Researcher: The target is ribonuclease H, with the sequence MKVTIYTDGAARGNPDGPGGYGTILSYIDSTGVEHIREYSGGYKKTTNNRMELMAAIVGLEALTKPCVVTLYSDSQYVVKAFNEHWLDGWIKKGWKRGKNEPVKNVDLWKRLLAAKNQHDVTFCWVKGHDGHPQNERCDVLATTAADGGNLADDNVVE

The starting minibinder is QISALESFLKAIDTKLKQVGGKDRAAVQELVDEPAGFYTRAELEEIAAILKEKYGITVTLEDQ

The predicted pose of the binder on its target:
């Protein structure tokens, strides 16, 4: 089954302000009908990079069986980690980089990798705010969640 | 957002037009196709509506 995932993250005072993610899953069935599911969530204190990671995690975790996935993100942090093989290097070195510095956001990277490994995923970069309707909707979902009144704690585990 | 329910009903109507009438096997195929995309609860809701509105009983995969 082929699924397209659109993602966006937002932060309102990086690193210590509220943030949110927006995620849209799209599937076109054998009759040509499009099926859409939307996800969002807001956090009291988080970063843009963590919200970009959460958007991808939520999308992949929502799929309950192996899928062929194209995932769009405007985050070079997310896309290059897979497409330029940063993750492969981090895993080989025990989640270290450079002069044995810990990789940031390892908790979410491990979660994203576990979710990605359940599927056949292609990560595609898109330019943010370039008039793509589903990316614009993801931005609205992310920013609405960040500005909402029902924010969760981002429990970072280093 | 237009619910997943509306998309399923549109797909069912489209398929039934293609096959020229009620066809349980064709409807079952459409329910099985997006199994990884929807939750079990969503699929149960679809199955209930298929039975009530179309008189078609479908089976859902076990966990």
């Amino acid at each position: 089954m082929k699924v397209t995932i659109y993602t966006d993250g937002a932060a309102r005072g990086n690193p210590d302000g509220p943030g949110g993610y927006g995620t849209i899953l799209s599937y076109i069935d054998s009759t040509g009908v499009e099926h859409i599911r939307e996800y969002s969530g807001g956090y009291k204190k988080t970063t843009n990079n963590r919200m970009e990671l959460m958007a991808a995690i939520v999308g992949l975790e929502a799929l309950t069986k192996p899928c062929v996935v194209t995932l769009y993100s405007d985050s070079q942090y997310v896309v290059k980690a897979f497409n330029e093989h940063w993750l492969d290097g981090w895993i080989k070195k025990g989640w270290k980089r450079g002069k044995n510095e810990p990789v940031k956001n390892v908790d979410l990277w491990k979660r994203l990798l576990a979710a990605k490994n359940q599927h056949d995923v292609t990560f595609c970069w898109v330019k943010g705010h370039d008039g793509h309707p589903q990316n614009e909707r993801c931005d609205v979902l992310a920013t609405t969640a960040a500005d909402g009144g029902n924010l969760a704690d981002d429990n970072v585990v280093e | 957002q237009i619910s997943a329910l509306e998309s399923f009903l549109k797909a069912i109507d489209t398929k039934l037009k293609q096959v020229g009438g009620k066809d349980r096997a064709a409807v079952q195929e459409l329910v099985d196709e997006p199994a990884g995309f929807y939750t079990r609860a969503e699929l149960e809701e679809i199955a209930a509506i298929l039975k009530e509105k179309y008189g078609i009983t479908v089976t859902l995969e076990d966990q």

Modeller: Every structure and binding outcome here is a computational prediction, with no experimental measurement behind it.

Researcher: What happens with alanine in place of the binder's Ser7 and valine in place of Ile12?

Modeller: The design is far inferior by the score to the start, which remains the working design. Ser7 hydrogen-bonds to the backbone of target Glu34 and rests against target His35, while Ile12 has no steady contact. The variant has no reliable placement, so the cause is unclear.

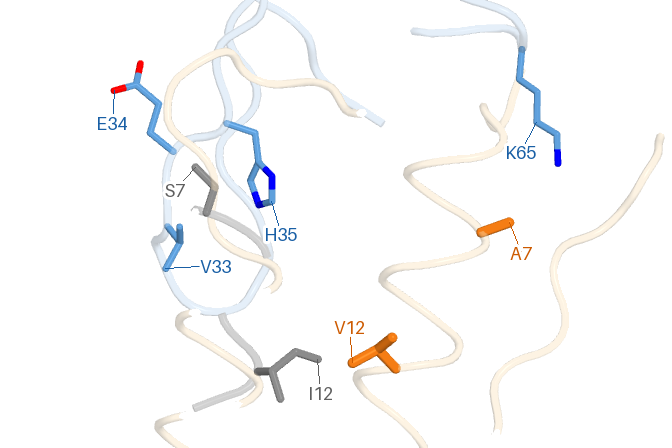
Alanine at 7 and valine at 12, overlaid on the earlier pose near target Val33, Glu34 and His35, with old side chains gray, new ones orange and target residues blue. Throughout, dashed lines are the polar contacts of just the one model drawn; the text counts only contacts that most of the models share.

Researcher: And arginine in place of Thr14, with phenylalanine in place of Glu33?

Modeller: By the score it is far inferior, and its docking is uncertain. Thr14 touches target Thr31, and Glu33 hydrogen-bonds to target Tyr27 and Ser30. A phenyl ring cannot make those bonds, a plausible cost.

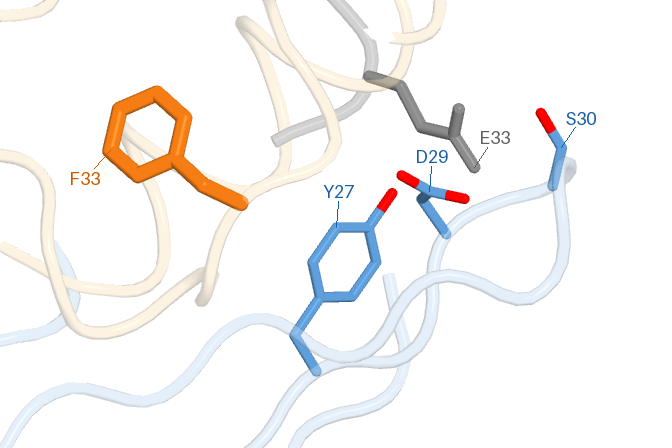
Phenylalanine at 33, overlaid on the earlier pose beside target Tyr27, Asp29 and Ser30.

Researcher: What about tyrosine in place of Ala35 and alanine in place of Phe37?

Modeller: That is far inferior by the score, with no dependable pose. Ala35 touches target Lys65, whereas Phe37 lies against target Met1, Val3, Leu25, Ser26, Tyr27, His35 and Arg37. Cutting that ring to a methyl probably empties a largely hydrophobic pocket, though the tyrosine may also contribute.

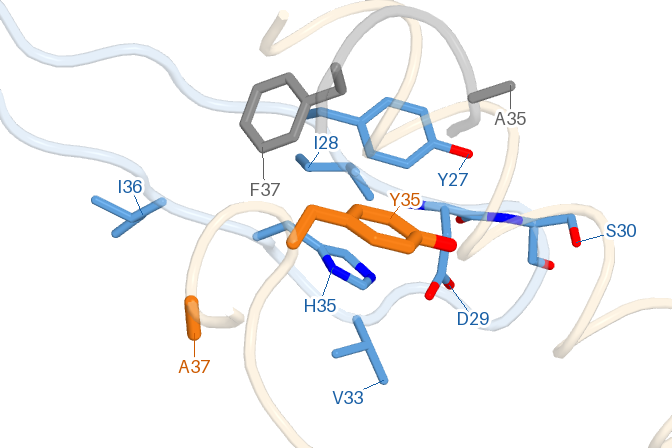
Tyrosine at 35 and alanine at 37, overlaid on the earlier pose near target Tyr27, Val33 and His35.

Researcher: Arginine in place of Lys15, and lysine in place of Glu42?

Modeller: Far inferior by the score, without a settled binding mode. Arginine keeps the charge of Lys15, which touches target Thr31. Glu42, on the third helix, forms a salt bridge with target Arg37, so lysine there might turn attraction into repulsion.

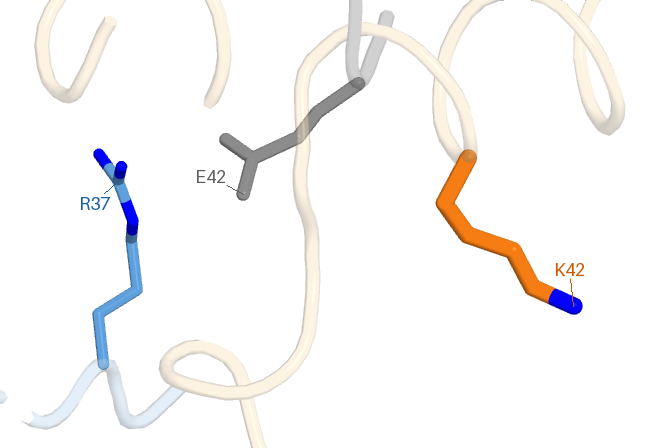
Lysine at 42, overlaid on the earlier pose beside target Arg37.

Researcher: How about phenylalanine in place of Glu33, aspartate in place of Gly36 and tyrosine in place of Glu42?

Modeller: This design is far inferior by the score and cannot be placed with confidence. It removes both glutamates' polar contacts and adds a side chain where Gly36 bonds backbone to backbone with target Thr64. Any of these could matter.

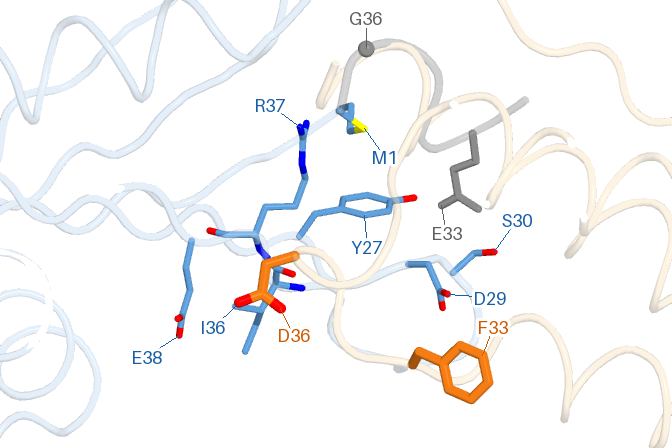
Phenylalanine at 33 and aspartate at 36, overlaid on the earlier pose near target Met1, Tyr27 and Ser30.

Researcher: Leucine in place of Ala11, histidine in place of Leu30 and aspartate in place of Glu33?

Modeller: By the score, far inferior, with an unresolved pose. Ala11 sits against target Val33 and Leu30 against target Thr31. Leucine might crowd the first contact, histidine makes the second more polar, and aspartate may be too short for Glu33's hydrogen bonds.

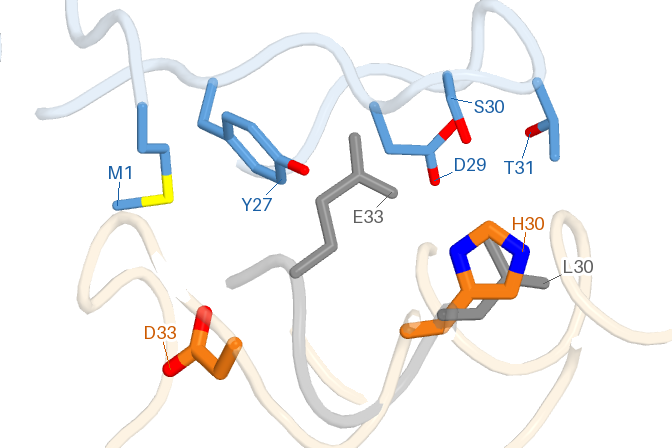
Histidine at 30 and aspartate at 33, overlaid on the earlier pose near target Tyr27, Ser30 and Thr31.

Researcher: What do glycine in place of Ser7 and asparagine in place of Glu42 give?

Modeller: A design far inferior by the score, with no trustworthy docking. Glycine removes the side chain touching target His35 and may loosen the first helix, while neutral asparagine cannot form the salt bridge to target Arg37.

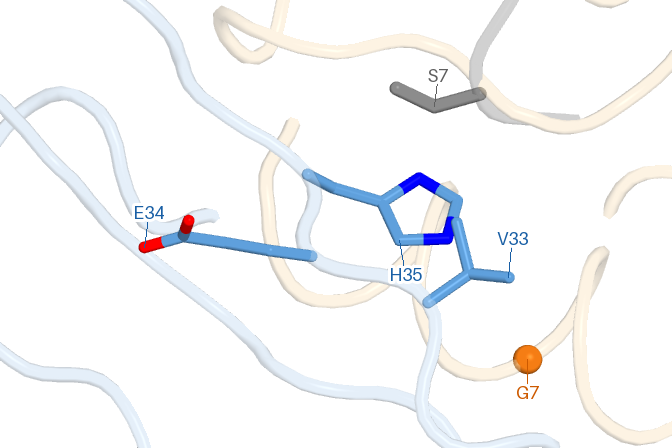
Glycine at 7, overlaid on the earlier pose beside target Val33, Glu34 and His35.

Researcher: And isoleucine in place of Thr14, with leucine in place of Ile49?

Modeller: This is superior by the score and becomes the working design. Ile14 touches target Thr31 as threonine does, but offers a more hydrophobic surface. Position 49, on the third helix, has no steady contact either way, and Glu33 loses packing against target Tyr27 and Asp29. Better burial or steadier helices could explain the gain, but the contacts don't settle it.

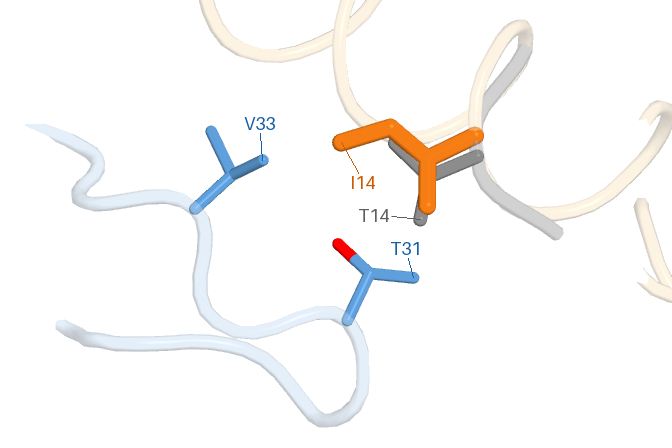
Isoleucine in place of Thr14, beside target Thr31 and Val33.

Researcher: Threonine in place of Leu30, and aspartate in place of Gly36?

Modeller: The pair is inferior by the score to the working design. Asp36 gains a salt bridge with target Lys65 and packing against target Met1, but loses the backbone-to-backbone bond with target Thr64, though another hydrogen bond there remains. Thr30, Ile14 and Lys15 all lose hold of target Thr31, and Glu33 sits near the like charge of target Asp29. These costs seem to outweigh the new bridge.

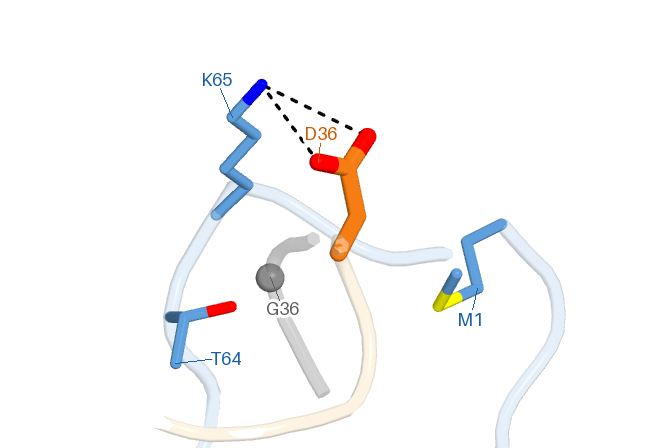
Aspartate in place of Gly36, with target Met1, Thr64 and Lys65.

Researcher: What about arginine in place of Gln1, leucine in place of Phe8 and leucine in place of Ala11?

Modeller: By the score this is far inferior, and no pose is convincing. Gln1 only grazes target Glu38, Phe8 rests on target His35, and Ala11 meets target Val33. Leucine at 11 recurs in a poor design, hinting at limited room, though it never comes alone.

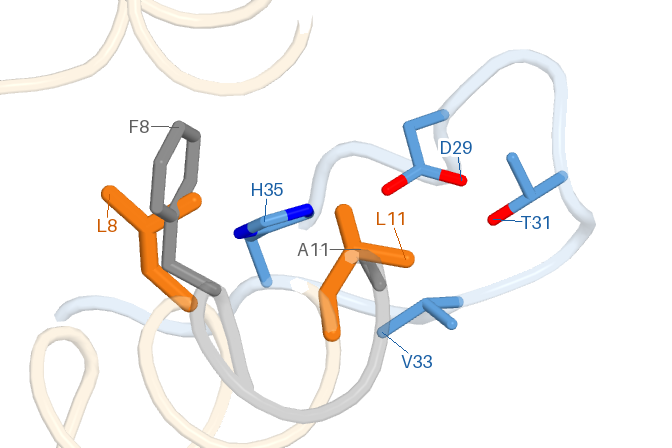
Leucines at 8 and 11, with target Thr31, Val33 and His35.

Researcher: Alanine in place of Ser7, this time with leucine in place of Pro34?

Modeller: Superior by the score, so both swaps join the working design. Ala7 gives up the bond to target Glu34 but still touches target His35. Pro34 reaches only target Tyr27, whereas Leu34 spans that ring and His35, a good setting for a hydrophobic side chain. Glu33 packs more fully, although Phe8 slips off target His35 and Leu30 off target Thr31. The serine's bond is evidently dispensable here, suggesting that the earlier result with Ala7 reflects Val12 or the surrounding sequence.

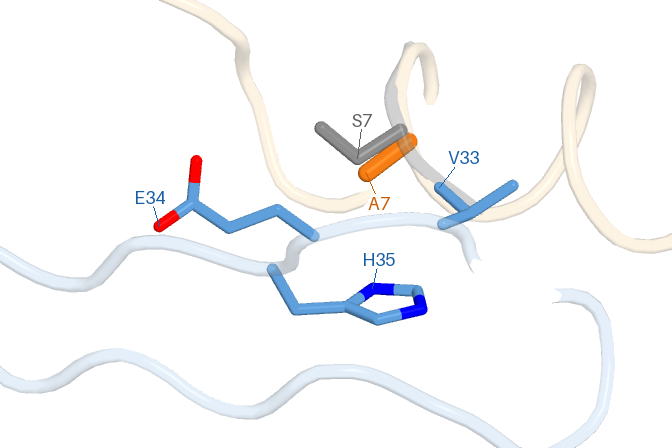
Alanine in place of Ser7, beside target Val33, Glu34 and His35.

Researcher: How do isoleucine in place of Ala11, serine in place of Ile14 and phenylalanine in place of Tyr38 fare?

Modeller: They are far inferior by the score. Ile11 still meets target Val33, but Ser14 loses target Thr31, and Ala7, Lys10 and Lys15 lose their contacts too, as if the first helix were lifting away. Phe38, in the loop after the second helix, keeps its packing on target His35 and Arg37 but lacks the hydroxyl that bonds to that histidine.

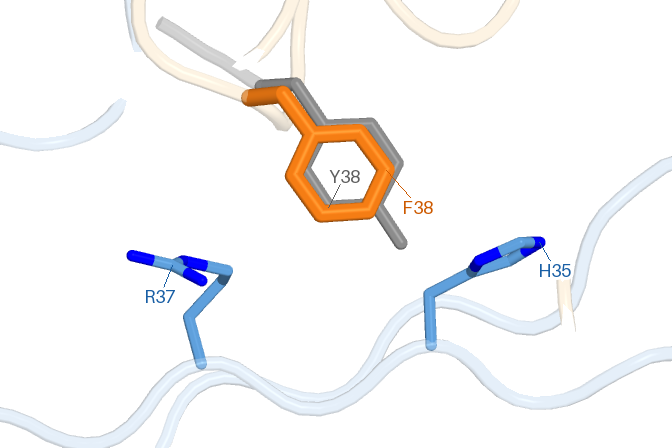
Phenylalanine in place of Tyr38, with target His35 and Arg37.

Researcher: Arginine in place of Leu30, asparagine in place of Leu34 and leucine in place of Thr39?

Modeller: That design is far inferior by the score. Arg30, like the leucine, only brushes the target, and Leu39 gains contact with target Tyr39 and Ala62. Asn34 trades packing on target Tyr27 for a hydrogen bond, while Glu33 loses its own bond to that tyrosine. Ile14 and Lys15 leave target Thr31. The new contacts apparently fail to make up for the old.

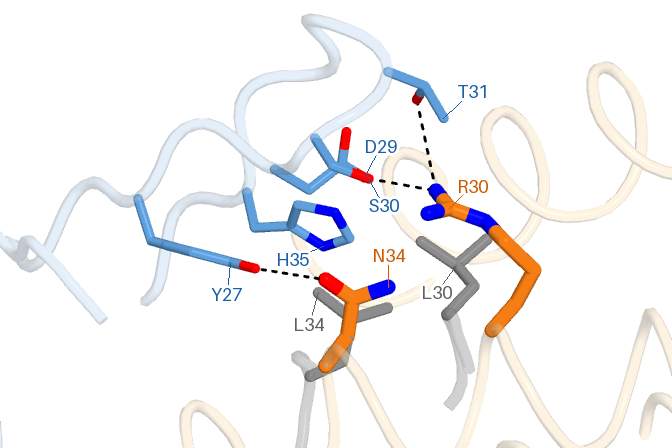
Arginine at 30 and asparagine at 34, near target Tyr27, Thr31 and His35.

Researcher: And isoleucine in place of Ala7, leucine in place of Phe37 and leucine in place of Glu42?

Modeller: By the score, inferior. Ile7 keeps the contact with target His35. Leu37 retains part of the pocket but misses target Val3, Ser26, Tyr27 and Ile36, suggesting that it fills the space less well than the ring. Leu42 also forfeits the salt bridge to target Arg37, so the cost may be shared.

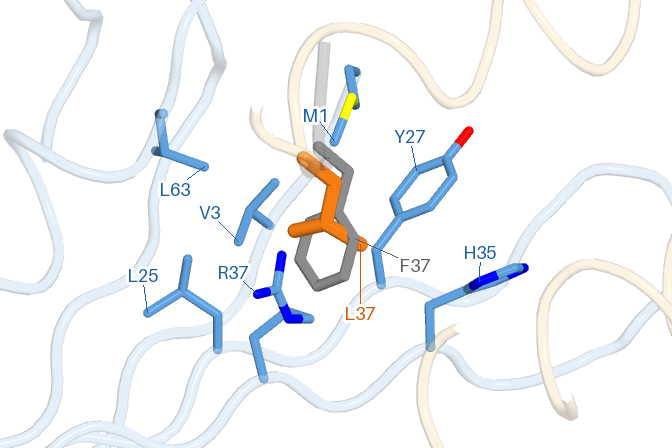
Leucine in place of Phe37, among target Met1, Val3, Leu25, Tyr27, His35 and Arg37.

Researcher: Glutamine in place of Lys15, with asparagine in place of Glu33?

Modeller: This pair is inferior by the score. Gln15 makes only glancing contact with target Thr31. Asn33 removes the like-charge encounter with target Asp29, but also loses the hydrogen bonds to target Tyr27 and Ser30. As with aspartate, its reach may be too short.

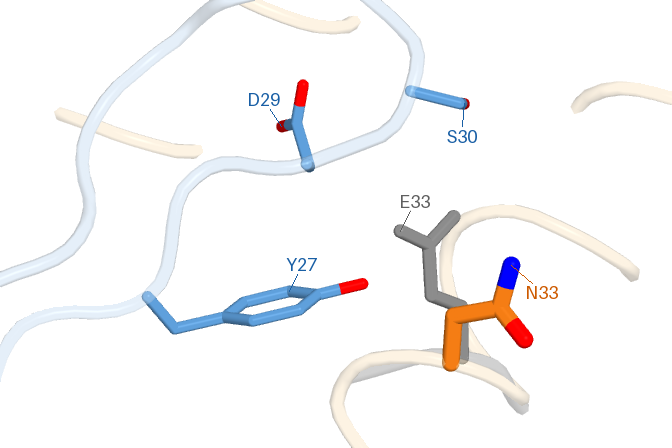
Asparagine in place of Glu33, near target Tyr27, Asp29 and Ser30.

Researcher: What about proline in place of Ala4, isoleucine in place of Leu5 and isoleucine in place of Leu50?

Modeller: The result is superior by the score and takes over as the working design. Pro4, early in the first helix, lightly brushes target His35, Ile36 and Arg37, while neither isoleucine has a steady contact. Leu30 regains target Thr31 and Gly36 adds a bond to target Thr64, but Phe37 loses target Ile36 and its backbone bond to target Arg37, and Tyr38 stops packing on that arginine. These mixed changes don't explain the gain.

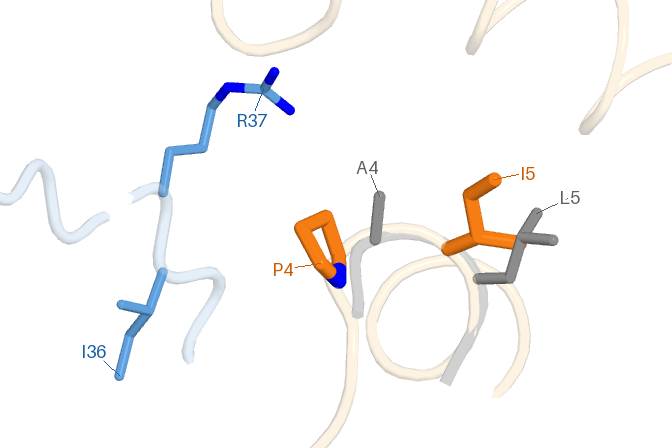
Proline at 4 and isoleucine at 5, near target Ile36 and Arg37.

Researcher: Glutamate in place of Asp13, and proline in place of Lys22?

Modeller: It is about level by the score, so the working design stays. Neither the first-helix position 13 nor the loop position 22 has steady contact with the target, before or after.

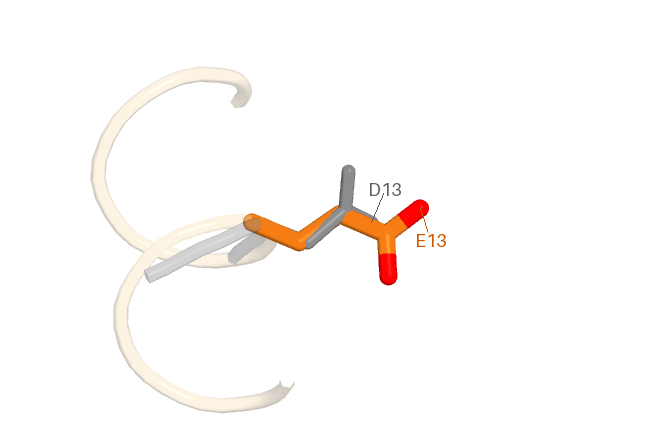
Glutamate in place of Asp13, with no target residue close enough to draw.

Researcher: Which design is best overall?

Modeller: The one carrying Pro4, Ile5, Ala7, Ile14, Leu34, Leu49 and Ile50. It is far superior to the start by the score, with a confidently predicted interface, and reads QISPIEAFLKAIDIKLKQVGGKDRAAVQELVDELAGFYTRAELEEIAALIKEKYGITVTLEDQ

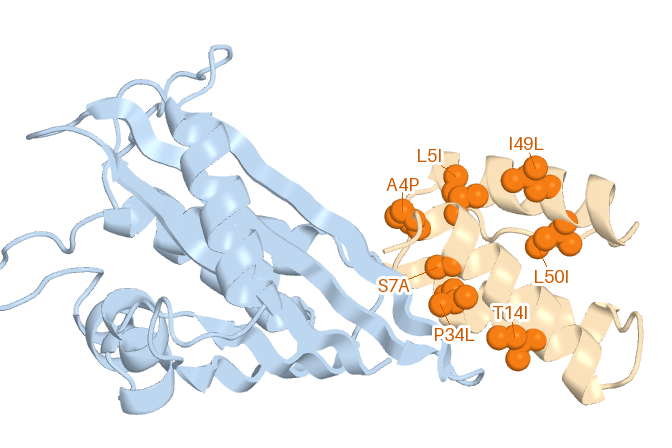
The whole final complex, target pale blue and binder pale orange, with side chains that differ from the start as orange spheres.

Researcher: So what does this target want from a binder?

Modeller: The predictions favor a large aromatic residue at binder position 37, filling the pocket around target Val3, Leu25, Tyr27 and His35, with leucine at 34 across the last two. Around that core they favor glutamate at 33 to reach target Tyr27 and Ser30, glycine at 36 against the backbone of target Thr64, tyrosine at 38 to bond with target His35, and glutamate at 42 opposite target Arg37.

Along the first helix, they favor alanines at 7 and 11 against target His35 and Val33, Lys10 also on Val33, and Ile14 and Lys15 joining Leu30 around target Thr31. They disfavor shrinking Phe37, replacing either glutamate, enlarging Ala11, or gaining a polar contact at the expense of packing around target Thr31. Since the swaps all come in groups, each of these preferences is an inference.